Side-chain changes in a minibinder for a putative pterin-4-alpha-carbinolamine dehydratase

The starting design was an 83-residue minibinder that laid a helix and a strand against a putative pterin-4-alpha-carbinolamine dehydratase from Actinomycetota. All structures and outcomes here are computed predictions, not laboratory measurements.

Target sequence: MAVLSNDQVDAALPNLPGWERAAGALRRSVKFPTFLDGIDAVRRVAEFAEEKDHHPDIDIRWRTVTFALVTHAAGGITEKDVQMAEEINRILSD

Starting design: MSESEEEEELEEARRRRKVRAIIDMLLELAEAFGPGYYITLHMASNYVKFEVKPEDSDEPEAEAIIYFSKKSNILSLTIRVRQ

Predicted structure:
Amino acid sequence: MAVLSNDQVDAALPNLPGWERAAGALRRSVKFPTFLDGIDAVRRVAEFAEEKDHHPDIDIRWRTVTFALVTHAAGGITEKDVQMAEEINRILSD
Amino acid sequence: MSESEEEEELEEARRRRKVRAIIDMLLELAEAFGPGYYITLHMASNYVKFEVKPEDSDEPEAEAIIYFSKKSNILSLTIRVRQ
């Protein structure tokens, strides 16, 4: 699993609306209409993450959920992180 | 249904059961500590760790860890609350 350079990550960001490179990870924060809407999003993301065996870190601040993606075993952001960010965006659009 | 399809349905059920346990714990912690706290989830294939932190701190006041078997059964649950 190859770690992407900062330039490679930045080149992917136009296809990842809402995501940014921060603190060595891909991060996105979303504020939901209700707490339970956020929990439902976390559930759906967790189900996909379990299927792919690749997991974001997730912060839940009442109605605001923040997803963070990095491949710890590789020591950086990889294509798996980019692919998971794309899928999280699809889940959130549903 | 083929054997391959039965195995995939079983794996999906195991994943859903694991995720349900994670969500149930998340809700219990959120309810126990209330809106002045946030929760960080750290998920991996064989465990999930919850850190419960005051809004103005990265230092957890409580931690919970669930370890799962390969069949997604709970092997252990530990909870620590700090002062």
């Amino acid at each position: 699993m190859a770690v992407l350079s900062n330039d490679q990550v930045d080149a992917a960001l136009p296809n990842l609306p809402g995501w940014e490179r921060a603190a060595g990870a891909l991060r996105r924060s979303v504020k939901f209409p209700t707490f339970l809407d956020g929990i439902d999003a976390v559930r759906r993301v967790a189900e996909f993450a379990e299927e792919k065996d690749h997991h974001p870190d997730i912060d839940i601040r009442w109605r605001t959920v923040t997803f963070a993606l990095v491949t710890h075993a590789a020591g950086g952001i990889t294509e798996k992180d980019v692919q998971m960010a794309e899928e999280i965006n699809r889940i959130l659009s549903d | 249904m083929s054997e391959s399809e039965e195995e995939e349905e079983l794996e999906e059920a195991r994943r859903r059961r694991k995720v349900r346990a994670i969500i149930d714990m998340l809700l219990e912690l959120a309810e126990a500590f209330g809106p002045g706290y946030y929760i960080t989830l750290h998920m991996a294939s064989n465990y999930v760790k919850f850190e419960v932190k005051p809004e103005d701190s990265d230092e957890p006041e409580a931690e919970a860890i669930i370890y799962f078997s390969k069949k997604s059964n709970i092997l252990s649950l530990t909870i620590r609350v700090r002062q």

The binder's helix ran along a target helix, with Arg15 and Lys18 at the acidic end around target Glu50, Val19 and Ile23 near target Arg43, and Leu26 and Leu27 on target Ile39. The binder's strand paired with a target strand through backbone hydrogen bonds, from binder Ile39 to target Ile60 and from binder Leu41 to target Ile58.

The double mutant Ile23Val/Ala30Gly was computed to be favorable relative to the starting design. Val23 kept the contact with target Arg43 but gave up target Ile39, while Gly30 lay at the fringe of target Phe35 and now also Trp62. Binder Pro35 gained packing on Trp62 and binder Met43 on target Ile58, although binder Leu27 left Phe35 and binder Thr40 lost its hydrogen bond to target Asp59. Smaller side chains may have let the helix settle differently, but this mutant did not separate the two changes. Both were carried forward.

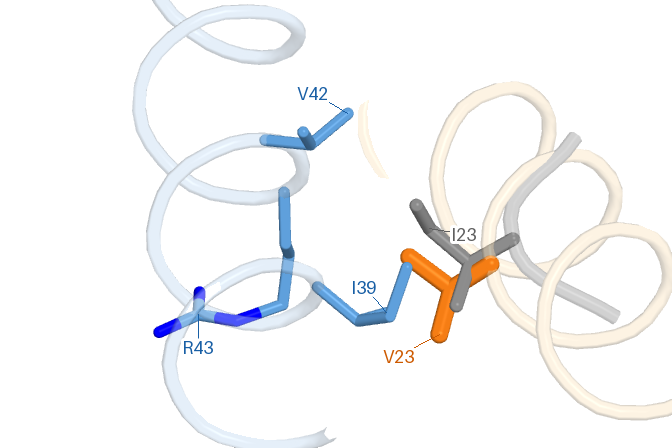
Ile23Val near target Ile39, Val42 and Arg43, with the old side chain in gray, the new one in orange and target residues in blue. Dashes in these pictures mark polar contacts in a single prediction; the discussion ignores those that don't recur across predictions.

Tyr38Ile was computed to be favorable against the best design so far. On the binder's strand, Tyr38 had by then rested only on target Arg61, whereas Ile38 reached both Asp59 and Arg61. The hydrogen bond from binder Thr40 to Asp59 returned, and binder Glu55 packed against Arg61. Isoleucine is compact and suits strands, which may have helped the paired strands fit together. This mutant became the best design so far.

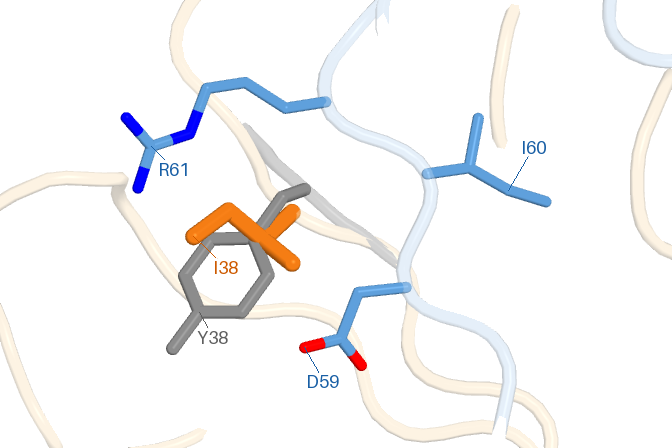
Tyr38Ile beside target Asp59, Ile60 and Arg61.

For Arg15Trp/Leu41Ser, the computed outcome was strongly unfavorable. Arg15 had lain against target Glu50 and Glu51, and Leu41 against target Ile58, but the mutant could not be placed reliably on the target. Removing a positive charge from an acidic patch or a hydrophobic side chain from the paired strand could each have been responsible.

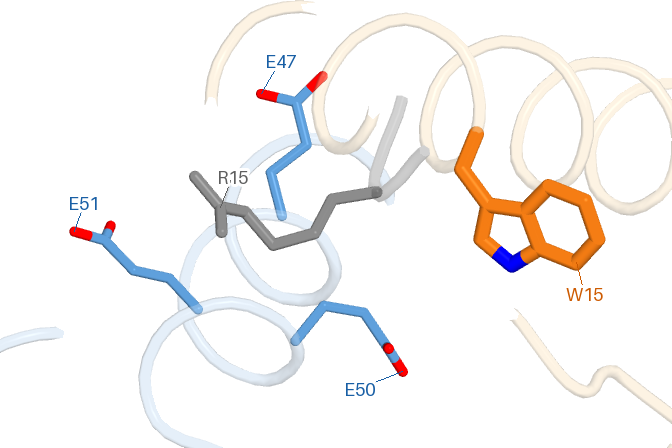
Arg15Trp, overlaid on the earlier design's pose, with target Glu47, Glu50 and Glu51.

Leu41Met was computed to be neutral and was not kept. Like leucine, methionine made the backbone hydrogen bond to target Ile58 and packed against that residue. A flexible hydrophobic side chain of similar size apparently served equally well.

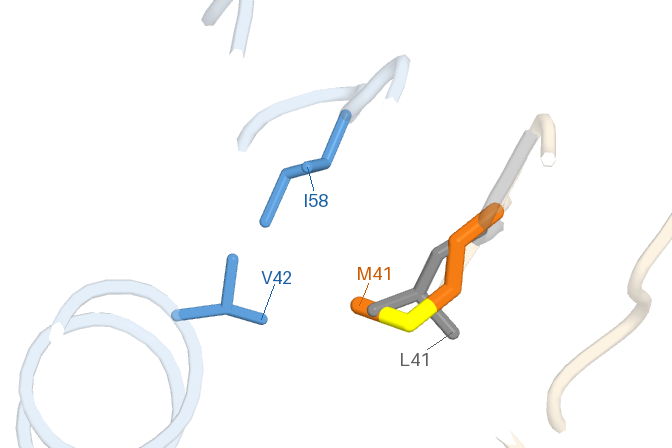
Leu41Met beside target Val42 and Ile58.

A strongly unfavorable result was computed for Gly30Asp. Glycine had only grazed target Phe35 and Trp62, while aspartate pressed on Phe35. The added contact put a carboxylate against an aromatic ring, probably a poor exchange for the water it would have to shed.

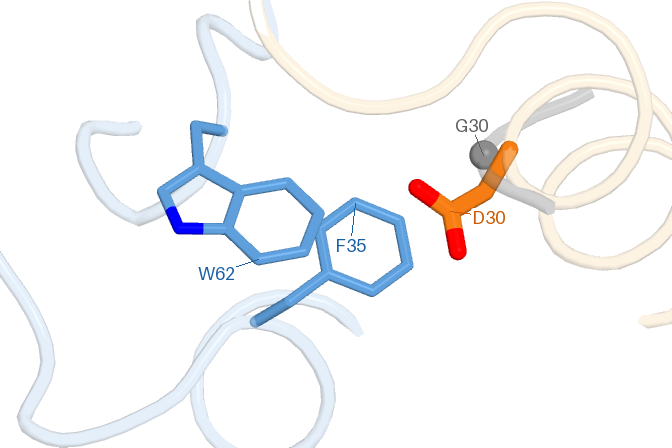
Gly30Asp beside target Phe35 and Trp62.

Ile39Ser, in the binder's strand, was also computed to be strongly unfavorable. The isoleucine had hydrogen-bonded through its backbone to target Ile60, and with serine no dependable binding arrangement emerged. Serine can make the same backbone bond, so the loss may reflect weaker support for the strand or for the binder's own core.

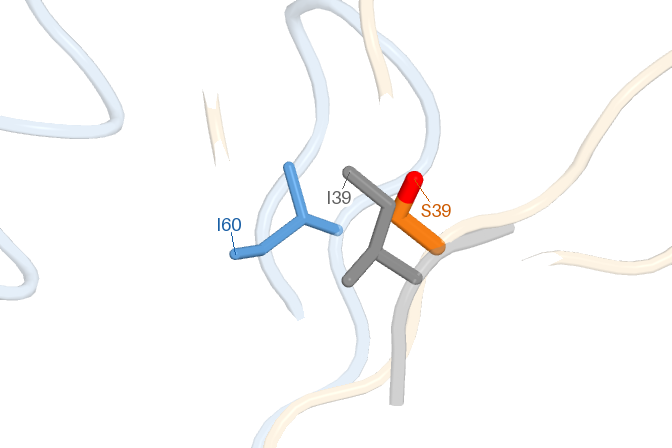
Ile39Ser, overlaid on the earlier design's pose, with target Ile60.

With Leu27Glu, the computed outcome was essentially unchanged, and leucine stayed. The contact made by this helix position moved from target Ile39 to target Leu36. Tolerance of a charge suggested that the position lay at the rim of the interface, where a carboxylate could still reach water.

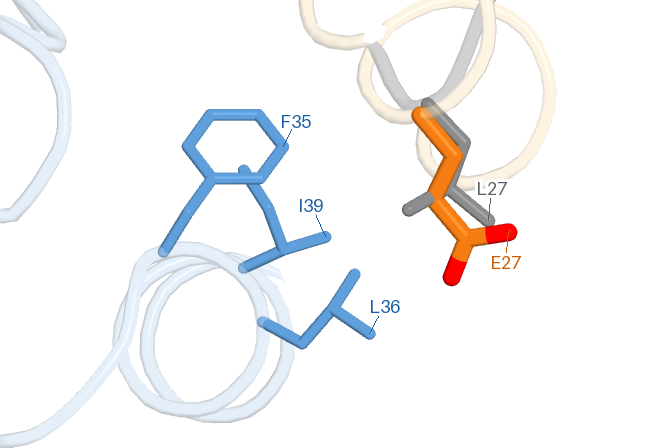
Leu27Glu near target Phe35, Leu36 and Ile39.

Leu27Val/Thr40Tyr was likewise computed to be neutral and was set aside. The shorter Val27 only skimmed target Phe35, Leu36 and Ile39, and Tyr40 packed on target Asp59 in place of the threonine's hydrogen bond. Unless the changes offset each other, neither original contact was essential.

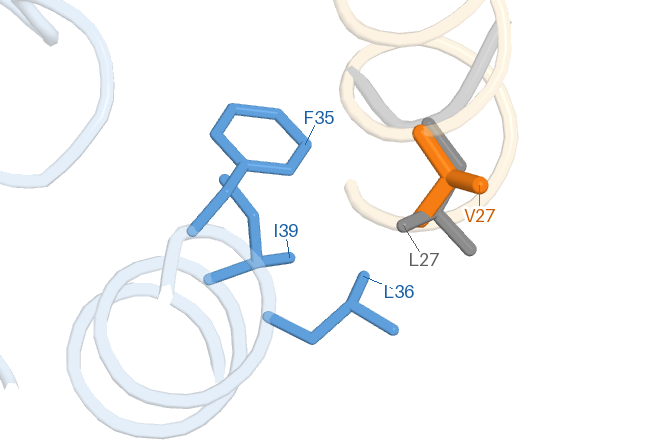
Leu27Val near target Phe35, Leu36 and Ile39.

The mutant Leu26Phe/Met43Tyr was computed to be markedly unfavorable. Phe26 retained leucine's contacts with target Ile39 and Ile60 and added Val42 and Ile58. Tyr43 spread beyond methionine's partners, target Ala46 and His55, to Ala49, Glu50 and Pro56, forming hydrogen bonds with Ala46, Glu50 and Asp57. Binder Ser45 also gained a hydrogen bond to target Asp53. The richer contacts did not explain the result, though either ring may have strained the fit.

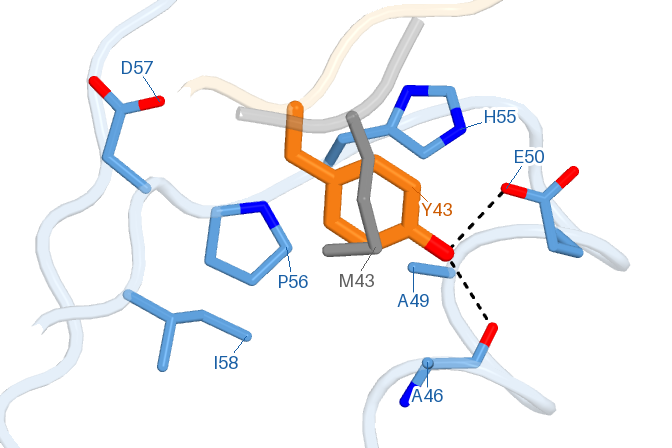
Met43Tyr among target Ala46, Ala49, Glu50, His55, Pro56, Asp57 and Ile58.

Leu27Met/Leu41Lys gave a strongly unfavorable computed outcome. The leucines had packed on target Ile39 and Ile58, respectively, and the mutant had no well-defined position on the target. Since position 27 had tolerated other residues, the likelier cause was the charge of Lys41 in a hydrophobic site.

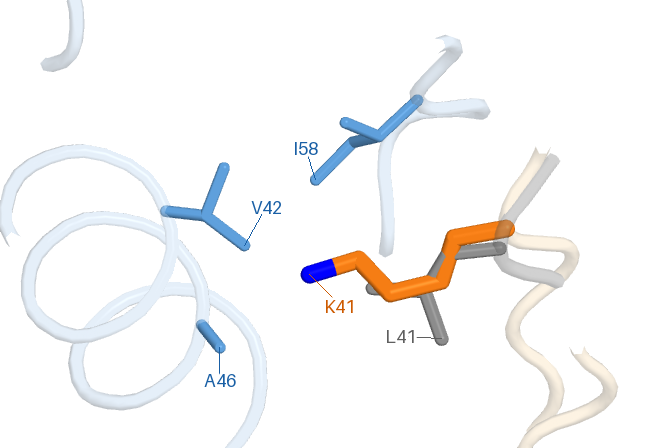
Leu41Lys, overlaid on the earlier design's pose, with target Val42, Ala46 and Ile58.

Arg15Met/Val19Phe was computed to be highly unfavorable. Met15 kept target Glu50 but lost Glu51, and Phe19 shifted from target Arg43 toward Glu50 while still touching Ala46 and Glu47. The mutant both removed a complementary charge and put a large nonpolar ring among glutamates, and either could have accounted for the decline.

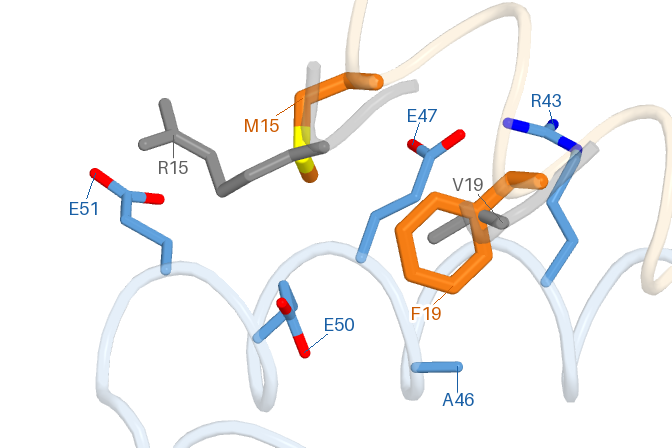
Val19Phe and Arg15Met along target Arg43, Ala46, Glu47, Glu50 and Glu51.

The reversion Val23Ile was computed to make no appreciable difference, so valine remained. Isoleucine reached target Ile39 and Val42 as well as Arg43, without benefit. This suggested that the earlier gain from Ile23Val/Ala30Gly owed more to the glycine.

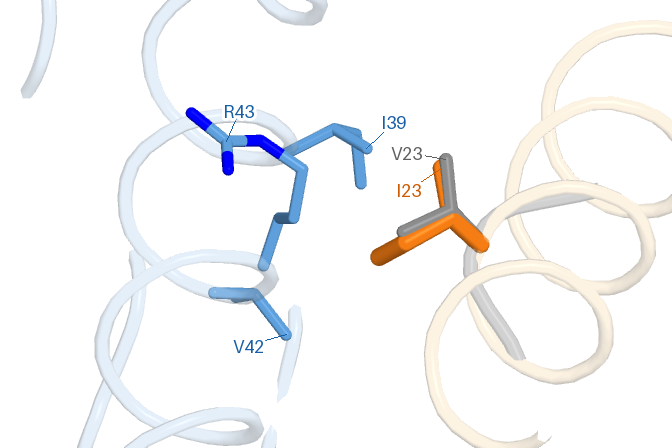
Val23Ile beside target Ile39, Val42 and Arg43.

Val19Thr/Ile38Met was computed to be unfavorable. Thr19 stayed on target Ala46 and Glu47 but lost Arg43, while Met38 kept isoleucine's contacts with target Asp59 and Arg61. The cost could have come from a hydroxyl replacing a packed methyl group at position 19, or from the loss of a branched, strand-favoring residue at position 38.

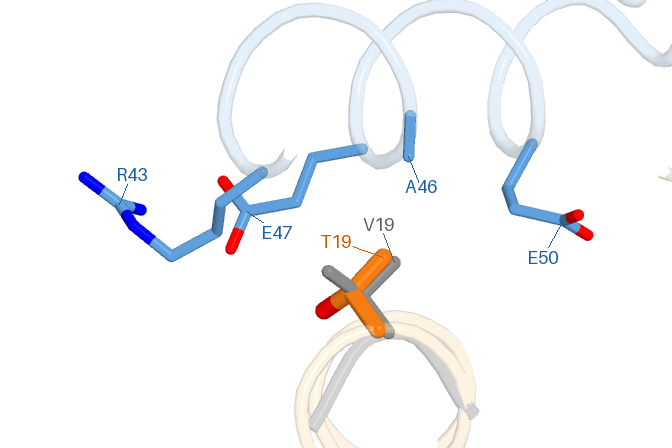
Val19Thr near target Arg43, Ala46, Glu47 and Glu50.

For Val23Ile/Gly30Glu, the computed effect was large and unfavorable. Ile23 added target Ile39 to its contact with Arg43, and Glu30 lay against target Phe35 and Trp62. Farther away, binder Leu41 lost its packing on target Ile58, and binder Met43 came off target Ala46. Because Val23Ile alone had been neutral, glutamate was the probable cause. As with aspartate, its bulk or charge seemed ill suited to the aromatic patch.

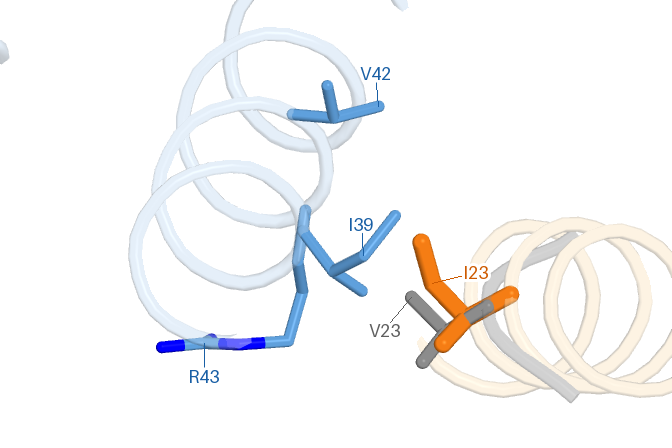
Val23Ile with target Ile39, Val42 and Arg43.

Leu26Ile/Leu41Tyr was computed to be sharply unfavorable. Ile26 touched target Ile39 and Ile60 as leucine had. Tyr41 preserved the backbone bond and packing with target Ile58 and added Val42, but binder Met43 lost target Ala46. The ring may have crowded the site, although the altered branching at position 26 could also have mattered.

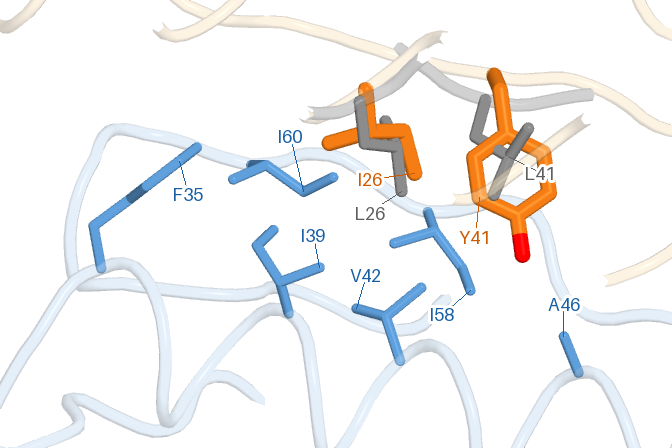
Leu41Tyr and Leu26Ile among target Phe35, Ile39, Val42, Ala46, Ile58 and Ile60.

On its own, Leu27Met was computed to be neutral and was not adopted. Methionine exchanged target Ile39 for Leu36, as glutamate had done. This tolerance pointed more firmly to Lys41 as the damaging change in Leu27Met/Leu41Lys.

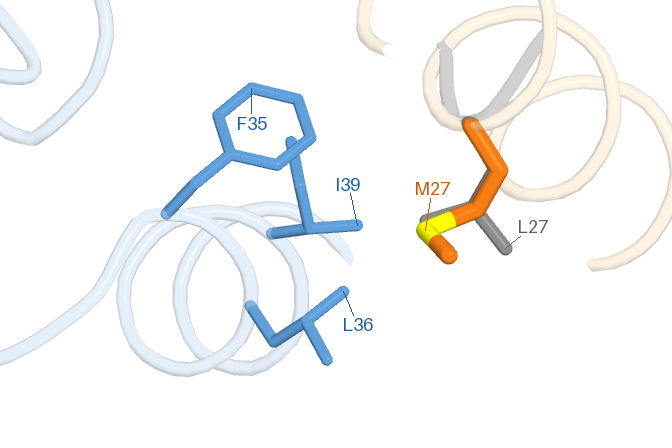
Leu27Met near target Phe35, Leu36 and Ile39.

The binder change Ile39Val was computed to be unfavorable. The backbone hydrogen bond to target Ile60 persisted, so the contacts offered no explanation. Valine cost less than serine had, consistent with the full isoleucine side chain supporting the binder's own packing.

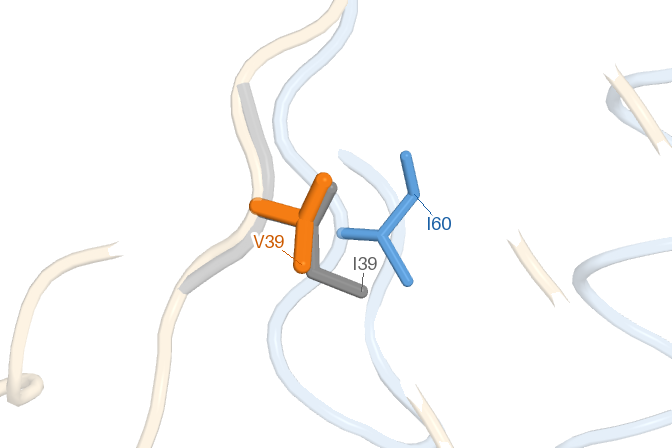
Ile39Val opposite target Ile60.

Ser45Phe left the computed outcome about where it was and was not retained. In the loop after the binder's strand, serine had been only marginally in contact with target Asp53 and His55, and phenylalanine found no consistent partner. The position appeared to lie outside the main interface.

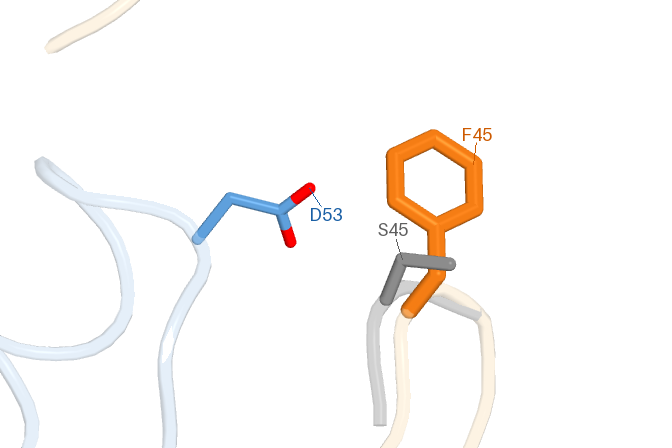
Ser45Phe near target Asp53.

The best design overall was Ile23Val/Ala30Gly/Tyr38Ile, which was computed to be favorable relative to the start and had a confidently predicted interface.

Final design: MSESEEEEELEEARRRRKVRAIVDMLLELGEAFGPGYIITLHMASNYVKFEVKPEDSDEPEAEAIIYFSKKSNILSLTIRVRQ

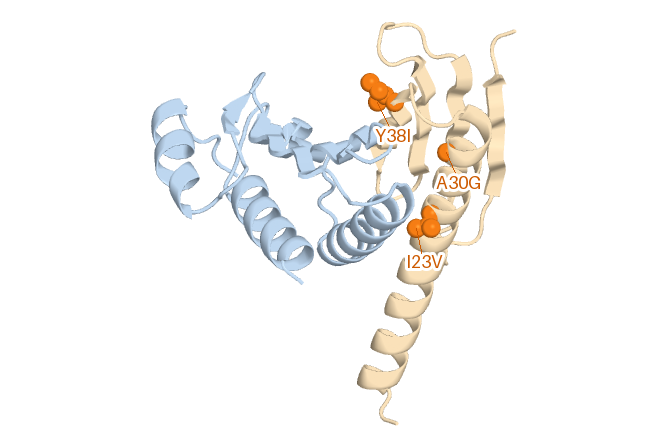
The final complex, with the target in pale blue, the binder in pale orange and side chains that differ from the start as orange spheres.

For this target, the predictions favored a binder strand paired with target Ile58 and Ile60, carrying isoleucine at binder positions 38 and 39 and leucine or methionine at 41. On the binder's helix, they favored glycine at 30, beside target Phe35 and Trp62, and accepted valine or isoleucine at 23. They also supported keeping Arg15 by the target's glutamates and the nonpolar Val19, Leu26 and Met43, although these were changed only in pairs. Binder Lys18, which formed a salt bridge with target Glu50, was never varied. Positions 27 and 45, and probably 40, were permissive.

The predictions argued against acidic residues at binder position 30, smaller residues at 39 and, less directly, charged, small polar or aromatic residues at 41. Every mutant that placed an aromatic ring at 15, 19, 26, 41 or 43 fared much worse, though always with a second change present. Overall, they favored compact nonpolar side chains around the paired strands over larger ones that merely touched more of the target.